Q: The binder, an antibody Fv, covers a surface of strands, with adjoining loops and a bit of helix, on a transporter from Sulfurimonas.

Target sequence: MSTITAKVAAIQTVQNLHVVHFTCNESTLGMMSLELPKALTRNTEVLLTCKPTAIAIAKNLQGELSHANQLHVMVHSIEVGELLSVVVLQFHDDILESIITSDSLKRMQLHVGESVIALIKSSDLSLKEILS

Starting heavy and light chains: VH: QVQLVQSGAEVKETGESLNISCKVSGNNSDDLSASWVRQMPGNGLEWMGRIKPSAGLLNYRPSFQGHVTISADKSTSTAYLQWRSLKASDTAMYYCARLEVEKNKSTGQFVDVFIWGQGTMVTVSS VL: EIVMTQSPLTLPVTPGAPASISCRSSQSLDYLPYGRYLDWYLQKPGQSPQLLIYLVSNRLSGVPDRFSGSGSGTDFTLKISRVEAEDVGVYYCMQEGYYVDFGQGTRLEIK

The two are predicted to dock like this:
Amino acid sequence: MSTITAKVAAIQTVQNLHVVHFTCNESTLGMMSLELPKALTRNTEVLLTCKPTAIAIAKNLQGELSHANQLHVMVHSIEVGELLSVVVLQFHDDILESIITSDSLKRMQLHVGESVIALIKSSDLSLKEILS
Amino acid sequence: QVQLVQSGAEVKETGESLNISCKVSGNNSDDLSASWVRQMPGNGLEWMGRIKPSAGLLNYRPSFQGHVTISADKSTSTAYLQWRSLKASDTAMYYCARLEVEKNKSTGQFVDVFIWGQGTMVTVSS
Amino acid sequence: EIVMTQSPLTLPVTPGAPASISCRSSQSLDYLPYGRYLDWYLQKPGQSPQLLIYLVSNRLSGVPDRFSGSGSGTDFTLKISRVEAEDVGVYYCMQEGYYVDFGQGTRLEIK
């Protein structure tokens, strides 16, 4: 469900720490990992994933954030719960789910069709599958 | 493709308990969510409630609150609809349904589509 | 809850003739922050419901162009320009928000 199709652009390694850069529809993504499959090389196509609770949503962003992944997305749908709500986000041809508190949903006045920023730390982005 | 397969038809008596199931399979089987819809004989569709365990969502239509229990088992990708004590008025077809986000190939637009199970006929004799 | 009221509840139609089904919501569906607009479903005899029209007027891929949807606010319409035998079934309008609210259904019959 929450997956992003991307292509490896670069891999930087110091000892067992890897920082992988990807391209996705002219956007760049960053992933930090302590383990990588050996098959992962430049130009490899992959599916990336992120836990819905680790995807933050920002509106009217001011200043700088350390989140490596700042994705311009559209709110596709919202599932409202008593304590938590699911915000379904469209990123190009991919769908992401963000779980936030219902209080935050209300405070931010999020609505369907709105353009927002999805924030994902490089340590919260993971490799799900190698495609090619 | 996501598929919903429901348990078989049930013939029960008033006062008995019942648990019917809906197994979700396909690309999204690890993201279990389901709605239950009742269709009484000769009548329309009535949404009963939904569950999404990953987000802690469990919503009931008020008229069904307390009469049925909706639950899910993530390890088996199965949603359940349960009665503690059946009434004759529970005689109906019960569908599970799952909302999927699909892309319309001709427009590029994302569409919310319910994918339905085959239904479970429940007959309760007084 | 949003109450969805369909009319007529039974619609007998001569083959080849047009058909029109009305759906009225108890509150405007415009500008719902969390709600989806209006969809139309068809339940053919002995089958599970299937989506025909989403977001008021958009046909799902594979739905014949004789089906069209329109409306806004509280009033919505499904039209079939030329009814065929395979169109027999019960048509439901539906709105999703906190609840999923169906109309009562319109049973289309060939007379």

How do they meet?

A: The heavy chain lies over the target's His76, Val86, Ile95 and Ile99, with salt bridges to Asp93 and Glu97. Light CDR-L1 reaches from target Ser77 and Ile78 to His111 and Val112. Numbering is sequential along each chain. Every structure here, and every gain, loss or tie, is a computed estimate, not a measurement.

Q: With the start as the reference, what do heavy V101I and light P33G do?

A: Predicted affinity is about unchanged, so neither is kept. In CDR-H3, Ile101 covers target His76 and Ile95 as valine does. Light Gly33 gives up proline's packing on target His111 and its backbone hydrogen bond to Val112. New contacts, including a salt bridge from heavy Lys52 to target Glu79, may compensate.

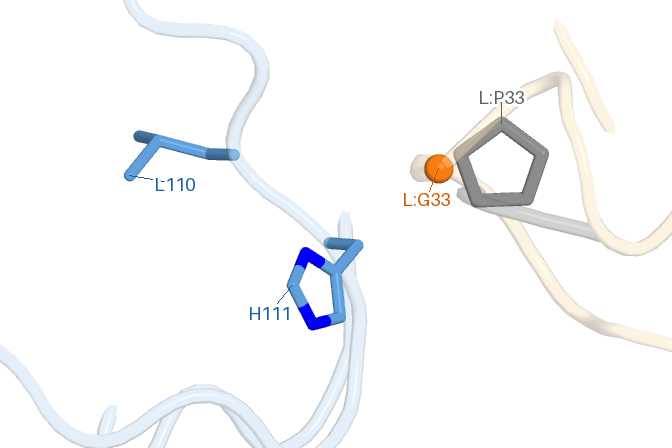
Light P33G near target Leu110 and His111, with the old side chain gray, the new orange and the target blue. Only one of the repeated predictions is pictured each time, with dashes for its possible hydrogen bonds; the description keeps to bonds found in a majority of the models.

Q: What about heavy N59Y with heavy F110K?

A: This candidate is far inferior by the score and has no reliable placement. In the reference, heavy Phe110 rests against target Gln90, Asp93 and Ile95, while CDR-H2's Asn59 only grazes target Val80. Trading a broad ring for a flexible, charged chain plausibly costs packing, though Tyr59 could also contribute.

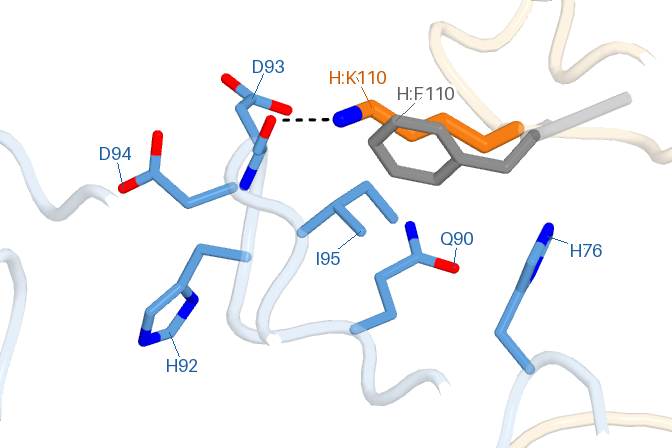
Heavy F110K beside target Gln90, Asp93 and Ile95.

Q: And heavy R98Y and V101T, plus light R36Y?

A: Predicted affinity decreases sharply, and the complex is uncertain. Threonine puts a hydroxyl where heavy Val101 meets target His76 and Ile95, and tyrosine replaces light Arg36, which hydrogen-bonds to target Ser77. Heavy Arg98 has no stable contact but might support its loop. Any of these could matter.

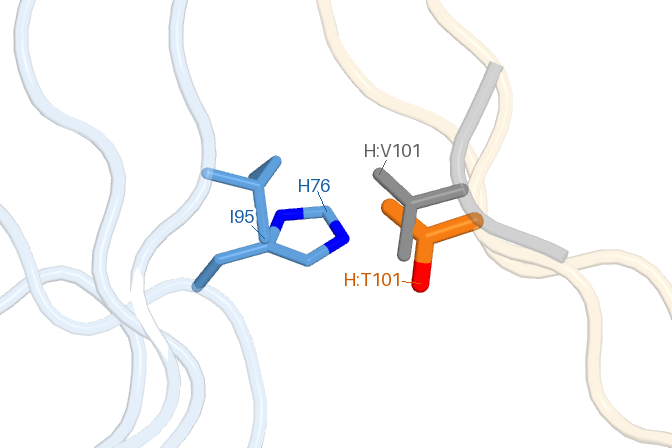
Heavy V101T beside target His76 and Ile95.

Q: How do heavy A55V and N59D fare?

A: The candidate is predicted to bind much more weakly, with no dependable pose. Heavy Ala55 in CDR-H2 already sits against target Ile99, so valine may crowd it. Asp59 also brings negative charge toward an acidic surface.

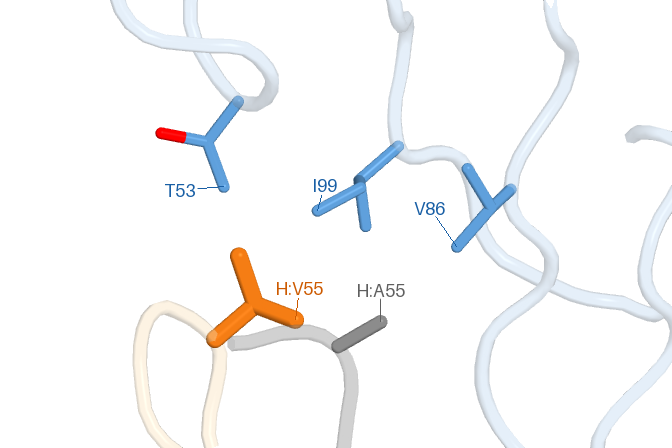
Heavy A55V near target Thr53, Val86 and Ile99.

Q: Suppose the heavy chain takes A55T, F110Y and D112Y?

A: By the score, that is far inferior, and its placement is unresolved. Threonine enlarges the small residue against target Ile99, Tyr110 adds a hydroxyl to the ring over target Ile95, and bulky Tyr112 replaces an aspartate hydrogen-bonded to target His76. Their effects cannot be separated.

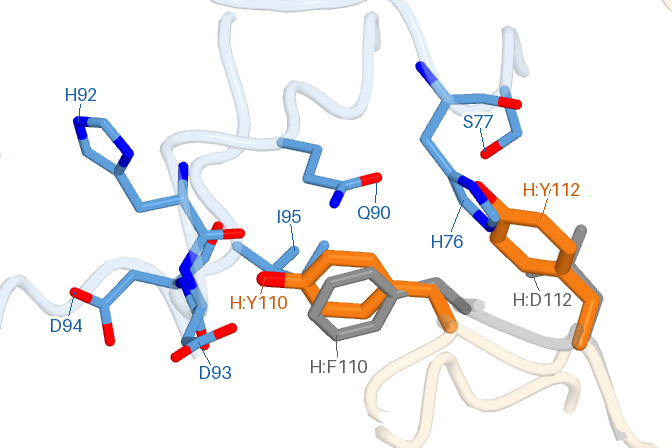
Heavy F110Y and D112Y overlaid near target His76, Ser77, Gln90 and Ile95.

Q: What happens with heavy F110V and V111S?

A: Predicted affinity decreases greatly, leaving no trustworthy pose. Valine is hydrophobic but probably too short to span target Gln90, Asp93 and Ile95 as the ring does. Heavy Val111 only brushes target His76, though serine there might alter CDR-H3's shape.

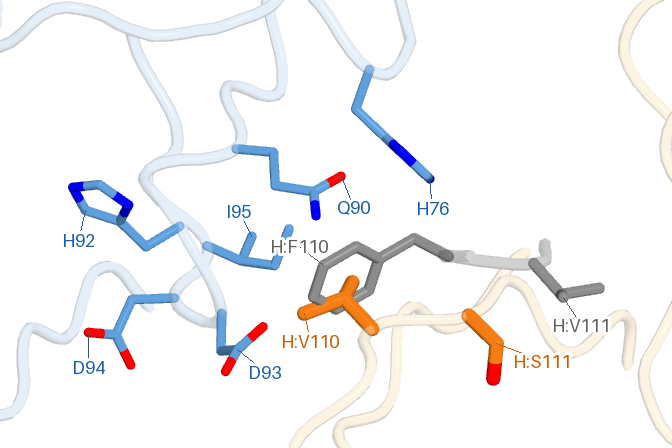
Heavy F110V and V111S near target His76, Gln90, Asp93 and Ile95.

Q: How about heavy D31N with light Y34R and R36K?

A: The candidate is inferior by the score. Asn31 in CDR-H1 removes a like charge near target Glu97, and new polar contacts form elsewhere. However, light Arg34 swaps tyrosine's packing on target Ile78, Val80 and Leu105 for a hydrogen bond to the Ile78 backbone, and light Lys36 lets go of target Ser77. Those losses seem to outweigh the gains.

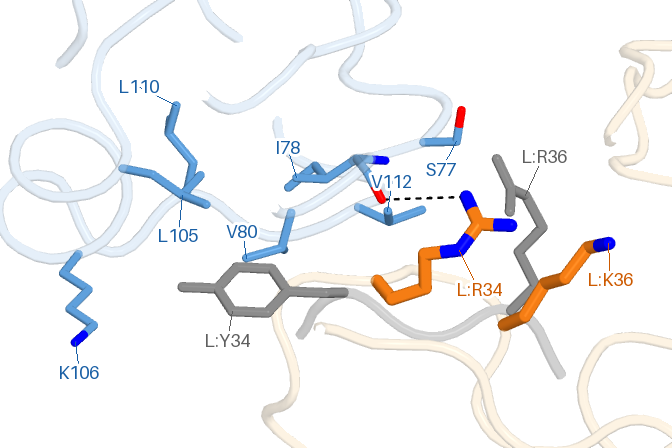
Light Y34R and R36K near target Ser77, Ile78, Val80 and Leu105.

Q: What of heavy R50L and N59Y, with light Y34S?

A: It is predicted to bind far more weakly, and no clear pose emerges. Heavy Arg50 and Asn59 merely skim target Val80 in the reference. Small, polar serine is unlikely to cover the hydrophobic patch beneath light Tyr34, although the heavy changes may share responsibility.

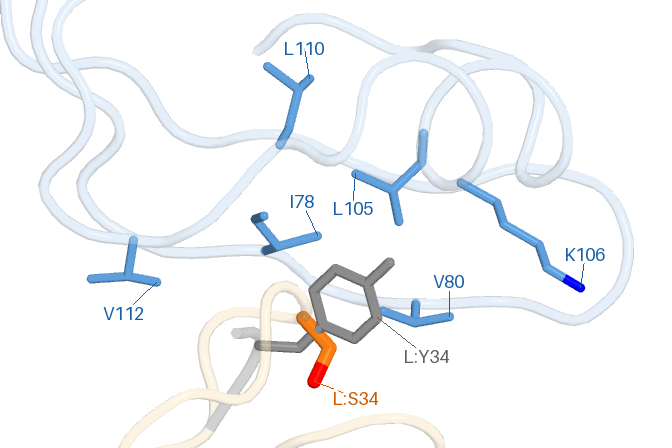
Light Y34S facing target Ile78, Val80 and Leu105.

Q: What does heavy V101I do alongside heavy D112N?

A: Predicted affinity increases, and this candidate becomes the reference. Isoleucine's extra carbon reaches target Val88 while retaining His76 and Ile95. Asn112 keeps the hydrogen bond to target His76 without a negative charge, which may suit this acidic face. Heavy Lys52 also gains a salt bridge to target Glu79. Neither change is tested alone, so the credit is joint.

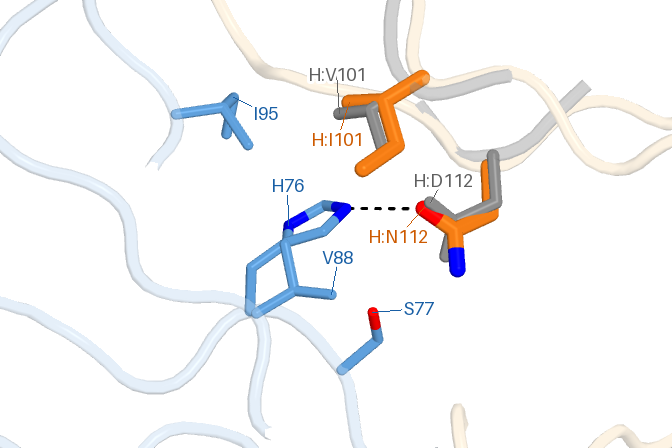
Heavy V101I and D112N among target His76, Ser77, Val88 and Ile95.

Q: From there, what do heavy K52R and light L32I bring?

A: The score is essentially level, and the reference stays. Arg52 in CDR-H2 keeps lysine's contact with target Val86 and its bridge to Glu97, but loses Glu79. Heavy Arg50 gains a hydrogen bond to the target Val80 backbone, perhaps balancing that. Light position 32 makes no lasting contact either way.

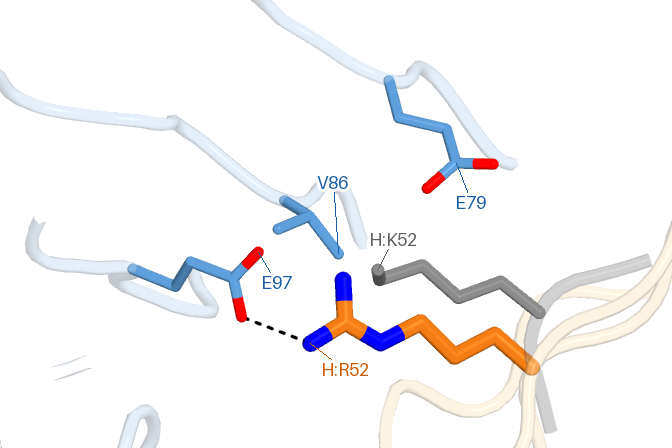
Heavy K52R near target Glu79, Val86 and Glu97.

Q: And heavy R50Y and L99I, with light Y34L?

A: Predicted affinity decreases steeply. Heavy Tyr50 hydrogen-bonds to target Glu79, but the binder shifts, and light Leu34 lies on target Met74, away from tyrosine's patch. The hydrogen bonds from heavy Asn112 to target His76 and light Pro33 to target Val112 vanish, as does heavy position 99's faint contact. The new contacts apparently cannot replace the old arrangement.

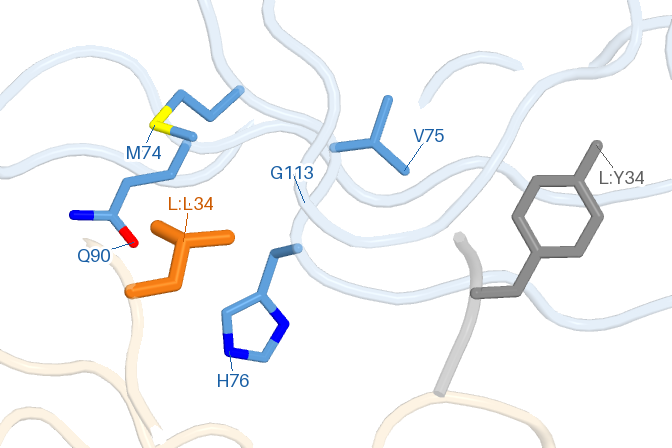
Light Y34L in an overlay near target Met74, Val75 and His76.

Q: What follows from heavy L99F with light Y34E and R36T?

A: That combination is far inferior by the score. None of the new side chains holds a contact, and light Pro33 loses its backbone bond to target Val112. Charged glutamate is a poor match for target Ile78, Val80 and Leu105, which may help explain CDR-L1 pulling away.

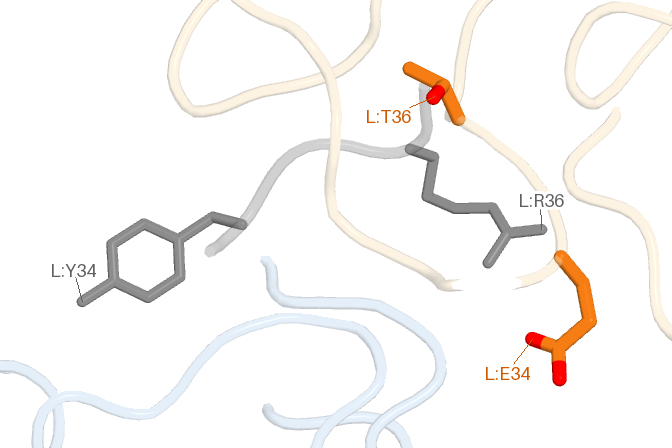
Light Y34E and R36T in an overlay, with no target residues drawn.

Q: How do heavy V111N and light P33L compare?

A: The candidate is predicted to bind much more weakly. Light Leu33 leans on target Lys106, abandoning proline's contacts with His111 and Val112. Since the glycine candidate loses those too at no net cost, leucine's bulk may matter. So may heavy Asn111, though it has no stable target contact.

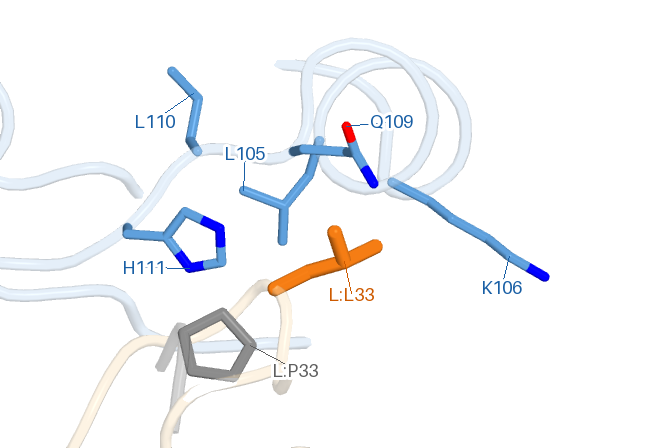
Light P33L near target Lys106, Leu110 and His111.

Q: What about heavy F110A and light Y98V?

A: Predicted affinity decreases markedly, and the binder cannot be placed with confidence. Both changes remove an aromatic ring: heavy Phe110 from target Gln90, Asp93 and Ile95, and CDR-L3's Tyr98 from target Val80. The smaller replacements probably leave gaps.

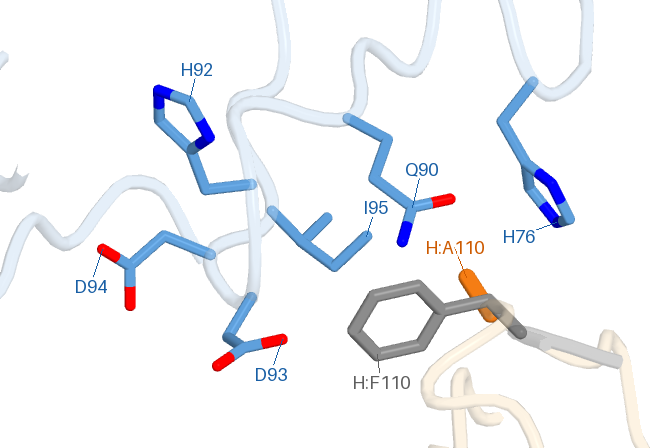
Heavy F110A facing target Gln90, Asp93 and Ile95.

Q: And heavy K52R and L57I, with light Y37R?

A: This candidate is superior by the score and takes over as the reference. Heavy Arg52 bridges to target Glu79, dropping Glu97 and Val86. Heavy Ile57 packs against Glu79 as leucine does, and heavy Arg50 joins them. Light Arg37 makes no persistent contact, and light Arg36 leaves target Ser77. Added positive charge might help, but the contacts do not clearly explain the gain.

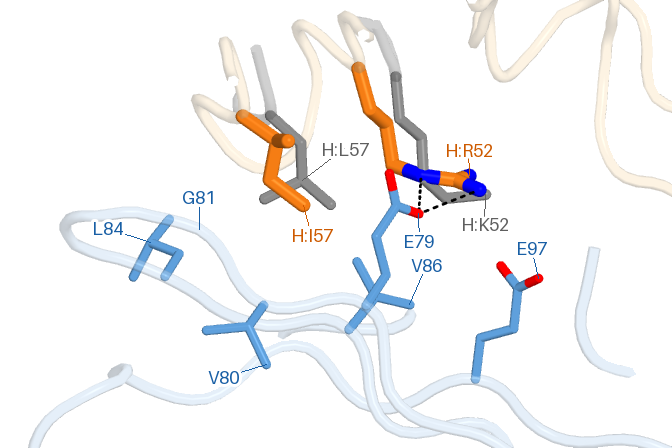
Heavy L57I and K52R around target Glu79, Gly81, Val86 and Glu97.

Q: What do heavy G56F and F110W do?

A: The candidate is predicted to bind more tightly, and both changes enter the reference. Trp110 meets the same target Gln90, Asp93 and Ile95, plausibly covering them more fully with its larger ring system. Phe56 in CDR-H2 adds a glancing contact with target Leu84 where glycine has none. Either could supply the gain.

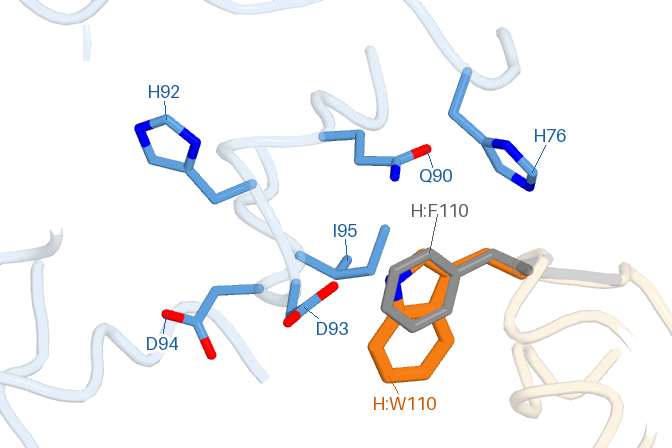
Heavy F110W against target Gln90, Asp93 and Ile95.

Q: How about heavy I101T with light Y34L and Y98Q?

A: Predicted affinity decreases, so the reference stands. Heavy Thr101 keeps target Ile95 but loses Val88, light Gln98 leaves target Val80, and heavy Asn112 loses its bond to target His76. Light Leu34 here retains tyrosine's partners, and heavy Arg52 regains target Val86 and Glu97. The polar replacements are therefore the likelier cost.

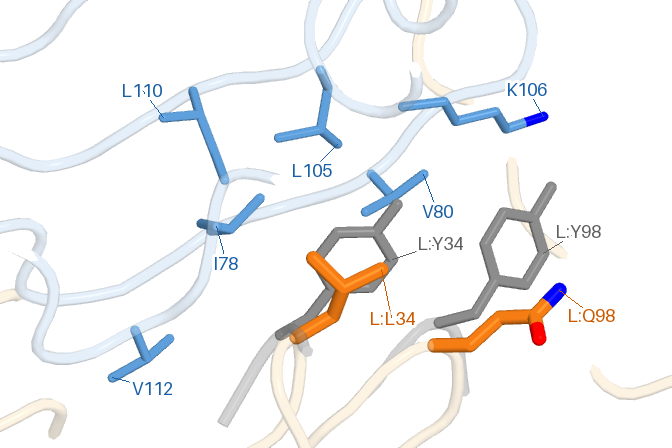
Light Y34L near target Ile78, Val80 and Leu105.

Q: Which design is best overall?

A: The one carrying heavy K52R, G56F, L57I, V101I, F110W and D112N, plus light Y37R. It is far superior to the start by the score, with a confidently predicted interface.

Its sequences: VH: QVQLVQSGAEVKETGESLNISCKVSGNNSDDLSASWVRQMPGNGLEWMGRIRPSAFILNYRPSFQGHVTISADKSTSTAYLQWRSLKASDTAMYYCARLEIEKNKSTGQWVNVFIWGQGTMVTVSS VL: EIVMTQSPLTLPVTPGAPASISCRSSQSLDYLPYGRRLDWYLQKPGQSPQLLIYLVSNRLSGVPDRFSGSGSGTDFTLKISRVEAEDVGVYYCMQEGYYVDFGQGTRLEIK

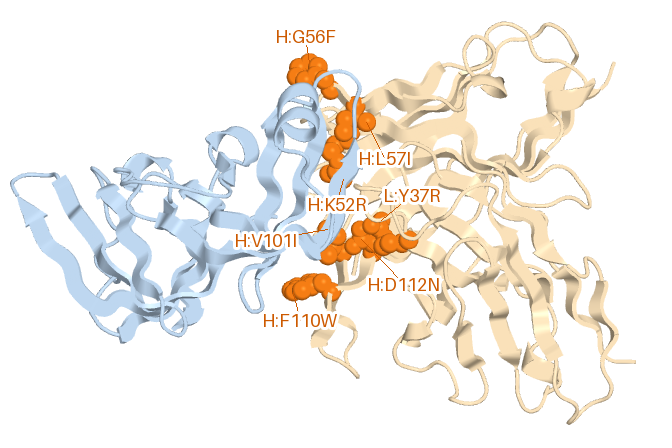
The final complex, with the target pale blue, the binder pale orange and side chains that differ from the start as orange spheres.

Q: What does this target want from a binder?

A: The predictions favor hydrophobic cover in two regions. In one, a large aromatic at heavy 110 and isoleucine at heavy 101 share target Ile95, reaching Gln90 and Val88 respectively. In the other, tyrosines at light 34 and 98 cover the patch formed by target Ile78, Val80 and Leu105.

Around these, they favor positive side chains at heavy 52 and 103 for target Glu79 and Asp93, and a neutral hydrogen-bonding residue at heavy 112 for target His76 and Ser77. Alanine at heavy 55 fits against target Ile99, and proline at light 33 fits the target's His111 and Val112.

They disfavor small or charged residues at heavy 110 and light 34, polar ones at heavy 101, and extra bulk at heavy 55 or light 33. Because these changes all come in combinations, each single-position preference remains an inference.